# Redesigning a minibinder against a Cylindrospermum antitoxin

The target is an addiction module antitoxin from Cylindrospermum.

Target sequence: MKLVWSPTSKRHLVAIKEYLVDRNPKTAESVILAIQSSAKALKKTPFIGRPGRVEGTRELVIQKTSFIVVYSVTERVEILAVIHSSRMWPDSFST

Starting binder: MSPEQRELLRELREVLRRLDPRSAAYREVRRLYRRLRRASASEEIRAVEAVAGSFFIMAGDARDPRKARLFGAGEGSAAIKLIRLLVREQRRRQ

Every structure and every effect on binding described here is predicted by computer, not measured.

## 1. Met58 and Ala73

The first candidate changes binder methionine 58 to leucine and alanine 73 to glutamine, and the modelled interface deteriorates. Position 58 has no stable target contact either way. Ala73, on the binder's fourth helix, makes a backbone hydrogen bond to target Arg53; with glutamine that bond is gone, and the binder sits differently. This loss may explain the result, though neither substitution is tested alone. The starting design remains the current lead.

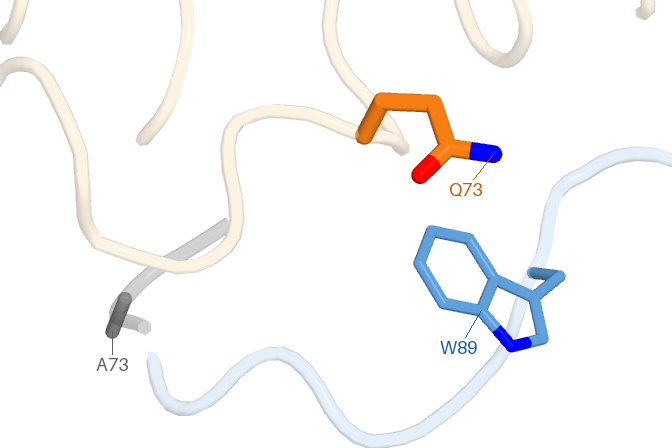
Alanine 73 to glutamine, with the old binder laid onto the new pose, the old side chain gray, the new one orange and target Trp89 blue. Here and below, any dashes link polar atoms that lie close in one sampled model; the discussion ignores those that don't recur across predictions.

## 2. Arg35 and Ile57

Changing arginine 35 to tryptophan and isoleucine 57 to valine is predicted to be very harmful. Neither original residue, on the binder's second and third helices respectively, steadily touches the target. The candidate cannot be placed reliably, so contacts offer no explanation. Both substitutions are dropped.

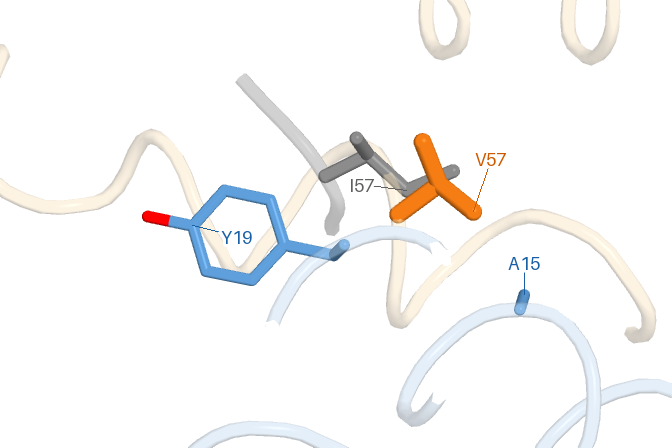
Isoleucine 57 to valine, with target Ala15 and Tyr19.

## 3. Val29 and Gly74

With valine 29 to alanine and glycine 74 to methionine, the binder is predicted to bind much more tightly. Position 29 stays out of the interface. Gly74 has no lasting contact, whereas Met74 reaches from the fourth helix to target Phe93, and its flexible, nonpolar side chain suits an aromatic ring.

The binder also shifts: its Glu11 and Glu14 meet Phe93, and its Asp61 forms a salt bridge with target Arg23. Binder Phe55 leaves target Trp89, and binder Ala73 loses its bond to target Arg53. Met74 is the likelier cause of the gain, but the substitutions are not separated. Both carry forward into the current lead.

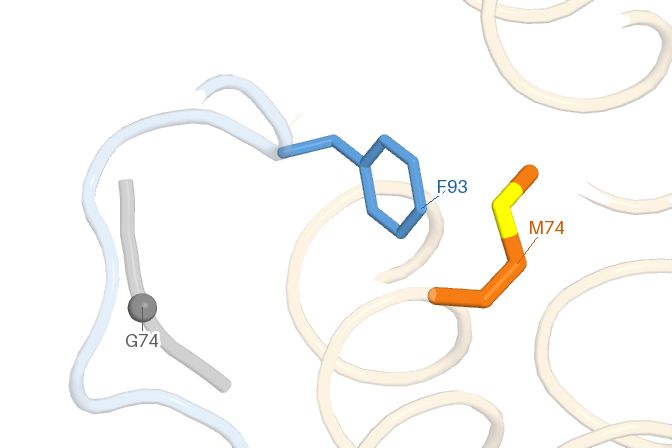
Glycine 74 to methionine beside target Phe93, with the old binder laid onto the new pose.

## 4. Glu49 and Gln90

This candidate combines glutamate 49 to methionine with glutamine 90 to leucine, and the modelled interface deteriorates sharply. In the current lead, Glu49 forms a salt bridge with target Arg11 and a hydrogen bond with target His12, while Gln90 hydrogen-bonds to target Ser72 and Glu78. Nonpolar replacements cannot supply these interactions, which may be why no dependable arrangement of the complex emerges.

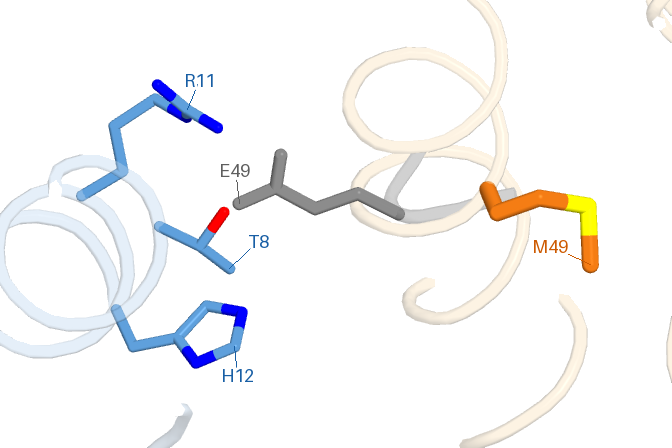
Glutamate 49 to methionine, laid onto the earlier pose, with target Thr8, Arg11 and His12.

## 5. Glu28

Substituting glutamate 28 to arginine is predicted to be harmless. Neither side chain engages the target from this spot on the second helix, so the reversed charge probably has little to act on. Offering no gain, it is not kept.

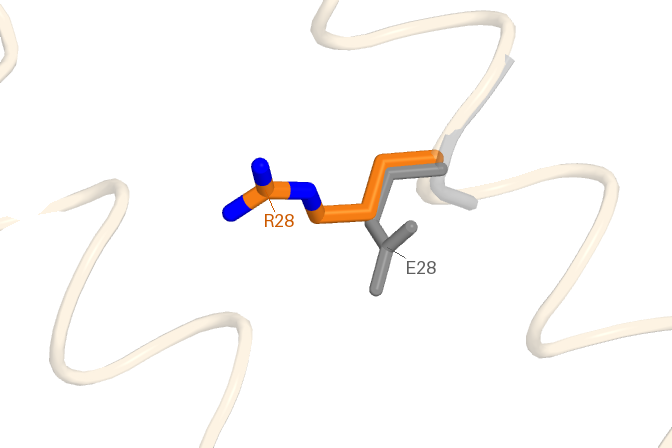
Glutamate 28 to arginine, with no target residue near enough to draw.

## 6. Arg46 and Ile83

A candidate carrying arginine 46 to glutamate and isoleucine 83 to valine is predicted to bind more weakly. Binder Arg46 rests against target Arg11 despite their shared positive charge. Glutamate might seem the better partner, yet it makes no stable contact. Val83 keeps isoleucine's contacts with target Val54 and Val70, and binder Ala79 now meets the target's Ile83. Lost arginine packing or the smaller valine could be responsible.

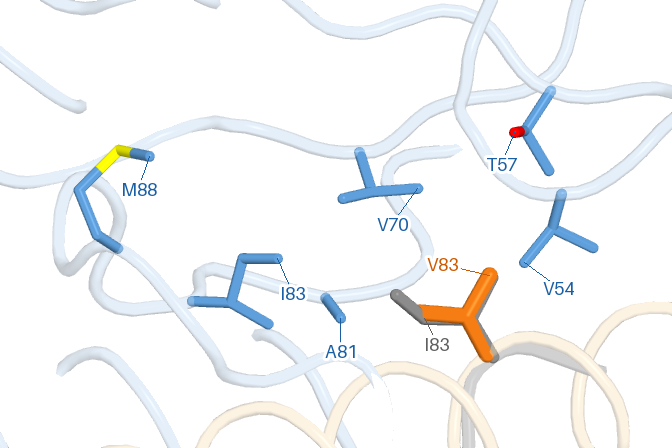
Isoleucine 83 to valine, among target residues including Val54, Val70 and Ile83.

## 7. Glu11

Changing glutamate 11 to glutamine leaves predicted binding about the same. This residue on the binder's first helix moves from target Phe93 to target Trp89, apparently an even trade of aromatic neighbours. The current lead keeps glutamate.

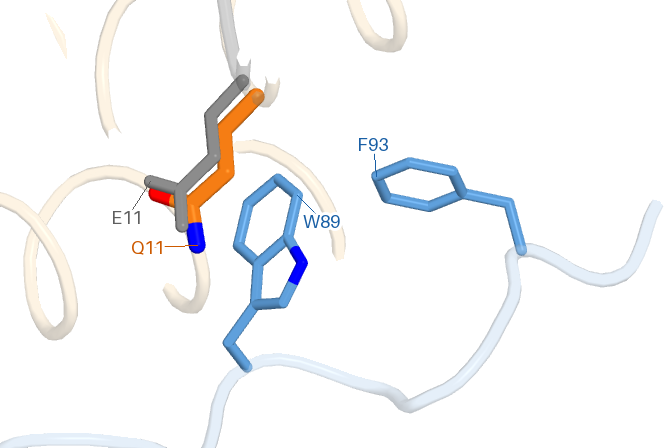
Glutamate 11 to glutamine, with target Trp89 and Phe93.

## 8. Arg91

Arginine 91 to leucine makes little difference to the modelled interface. Binder Arg91 only grazes target Glu55 and Gly56, and leucine finds no steady partner, so there seems little to lose. The substitution is set aside.

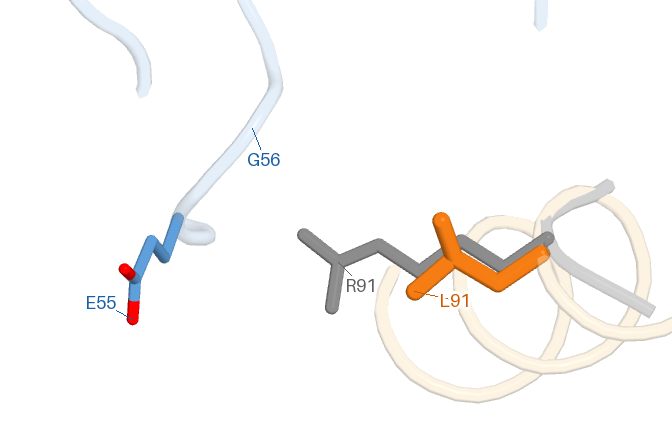
Arginine 91 to leucine, with target Glu55 and Gly56.

## 9. Val15 and Arg84

Together, valine 15 to alanine and arginine 84 to alanine are predicted to be harmless. Binder positions 11, 14 and 15 all lose their packing against target Phe93, and Ala84 merely brushes target Val54, where arginine lay against it. These contacts appear dispensable, but the current lead stands.

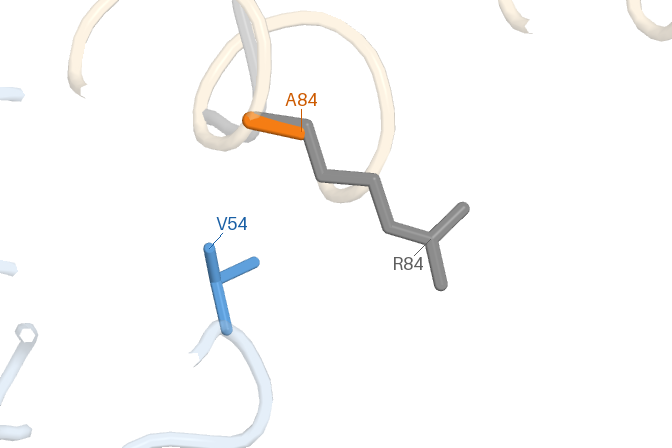
Arginine 84 to alanine, with target Val54.

## 10. Glu11

With glutamate 11 to serine, predicted binding holds level. Serine still touches target Phe93, and binder Ile57, Arg69 and Ala79 gain contacts with target Tyr19, Met88 and Ile83, respectively. Extra contacts evidently need not bring an advantage, and serine is not adopted.

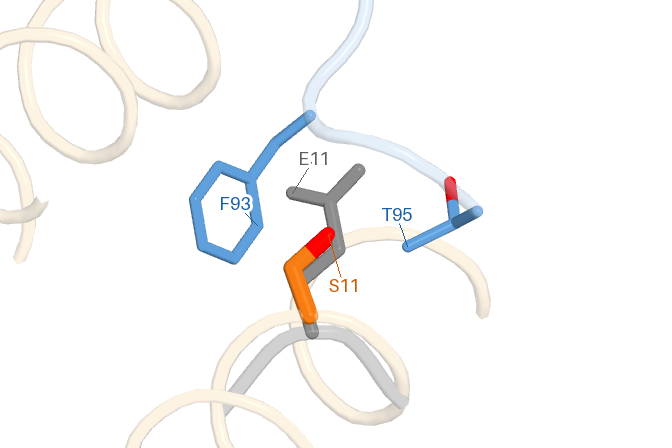
Glutamate 11 to serine, with target Phe93 and Thr95.

## 11. Ala59

The substitution of alanine 59 to glycine is predicted to be harmless. Removing this methyl group from the third helix costs only a glancing contact with target Arg87, which probably contributes little. Alanine stays.

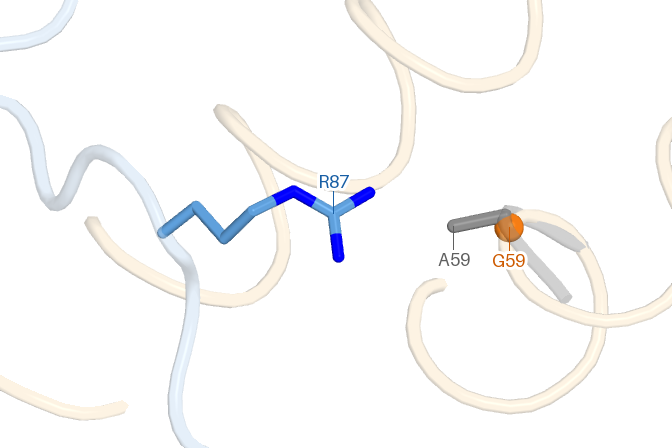
Alanine 59 to glycine, with target Arg87.

## 12. Asp61

After changing aspartate 61 to asparagine, the candidate is expected to bind about as tightly as the current lead. The salt bridge with target Arg23 becomes a hydrogen bond, and binder Ile57 settles against target Tyr19. A neutral polar partner seems sufficient for Arg23, though aspartate is retained.

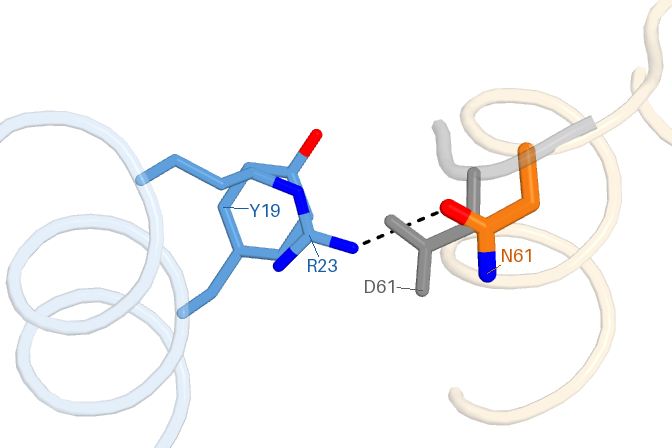
Aspartate 61 to asparagine, with target Tyr19 and Arg23.

## 13. Glu49 and Val87

Pairing glutamate 49 to serine with valine 87 to serine gives a candidate predicted to bind far more weakly. Ser49 preserves the hydrogen bond to target His12 but loses the salt bridge to target Arg11. Ser87 still skims target Glu55 and Thr57, but gives up valine's light contacts with target Val54 and Leu80. Binder Ile57 gains packing against target Tyr19.

Both candidates lacking Glu49 fare very poorly, which points to its charge, although each carries a second substitution.

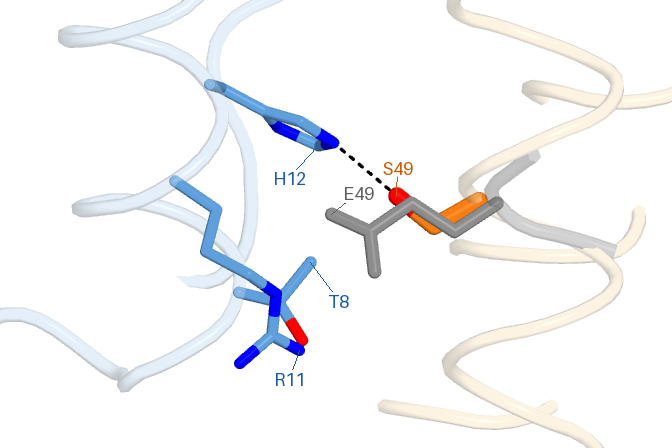
Glutamate 49 to serine, with target Thr8, Arg11 and His12.

## 14. Arg46 and Ala59

Arginine 46 to serine, together with alanine 59 to serine, is predicted to be harmful. Ser46 loses the packing against target Arg11, and Ser59 the faint contact with target Arg87. Since glycine at 59 sheds that contact harmlessly, losing Arg46 is the likelier cause, consistent with candidate 6 though unproven.

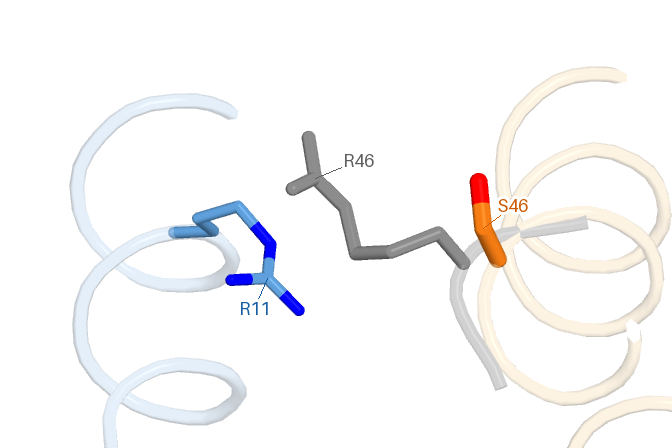
Arginine 46 to serine, with target Arg11.

## 15. Glu75

On changing glutamate 75 to tyrosine, the modelled interface improves. Glu75, on the binder's fourth helix, lies against target Arg87 and forms a salt bridge with it. Tyrosine gives up the charge pairing but packs against target His84, Arg87 and Met88, and hydrogen-bonds to the His84 backbone. Binder Phe56 also gains contact with Arg87. A broad ring with a polar tip apparently suits this patch better than a carboxylate. This candidate becomes the current lead.

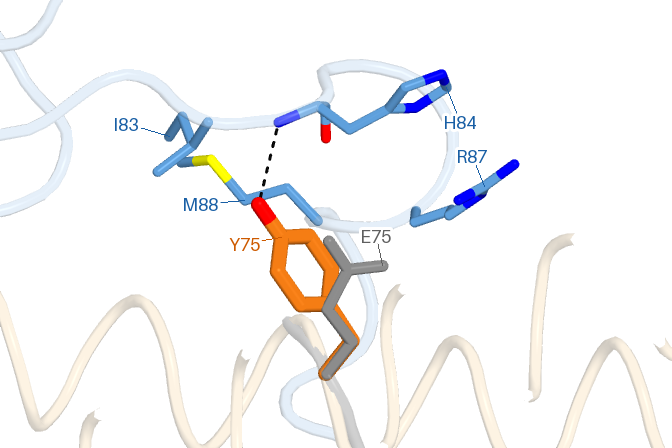
Glutamate 75 to tyrosine, with target Ile83, His84, Arg87 and Met88.

## 16. Gly72 and Arg84

With glycine 72 to leucine and arginine 84 to tryptophan, the binder is predicted to bind more weakly. Gly72 only brushes target Arg87, whereas Leu72 lies against target Trp89. Trp84 keeps the contact with target Val54 and adds Glu55, and binder Glu49 gains a hydrogen bond to target His12.

However, binder Phe56 and Tyr75 both lose their packing against Arg87, and Phe56 also loses its backbone hydrogen bond there. The added bulk may disturb a more valuable patch than it creates. Neither substitution is kept.

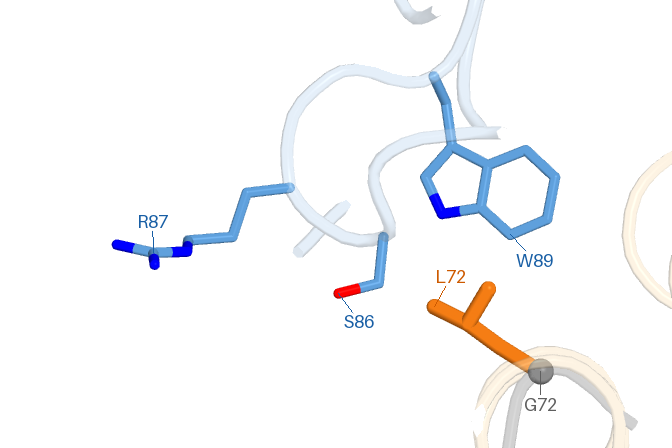
Glycine 72 to leucine, with target Ser86, Arg87 and Trp89.

## What this target wants from a binder

The best design is candidate 15, which carries valine 29 to alanine, glycine 74 to methionine and glutamate 75 to tyrosine. Its interface is modelled with confidence, and it is predicted to bind much more tightly than the starting design.

Final binder: MSPEQRELLRELREVLRRLDPRSAAYREARRLYRRLRRASASEEIRAVEAVAGSFFIMAGDARDPRKARLFGAMYGSAAIKLIRLLVREQRRRQ

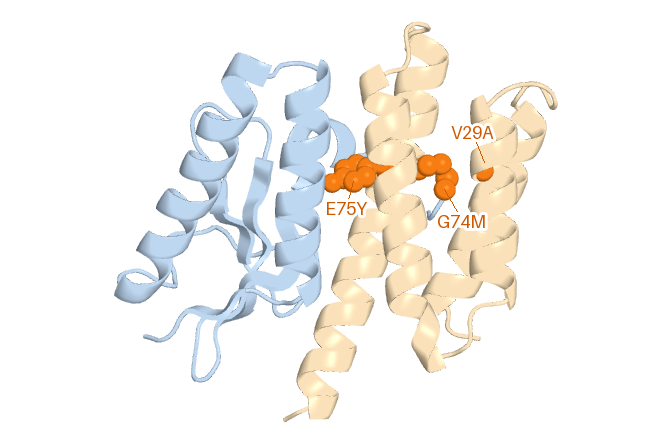
The final complex, with the target pale blue, the binder pale orange and side chains that differ from the start as orange spheres.

The predictions favor an interface carried mainly by the binder's third and fourth helices. The best-supported choice is tyrosine at 75, offering a ring and a hydrogen bond to the target patch of His84, Arg87 and Met88. A flexible nonpolar residue at 74 appears to suit target Phe93. Paired substitutions also suggest keeping a negative charge at 49 and a long arginine at 46 for target Arg11, a polar amide at 90 for target Ser72 and Glu78, and branched nonpolar residues at 83 and 87 near target Val54. Binder Phe56, Ile80 and Leu86 add nonpolar packing, though none is varied.

Binder positions 11, 15, 28, 59, 61 and 91 tolerate the substitutions tried, and 84 tolerates alanine. The predictions argue against stripping out the polar interactions at 49 and 90, removing Arg46 merely because it faces a like charge, or adding bulk at 72 and 84 together at the expense of contacts with target Arg87.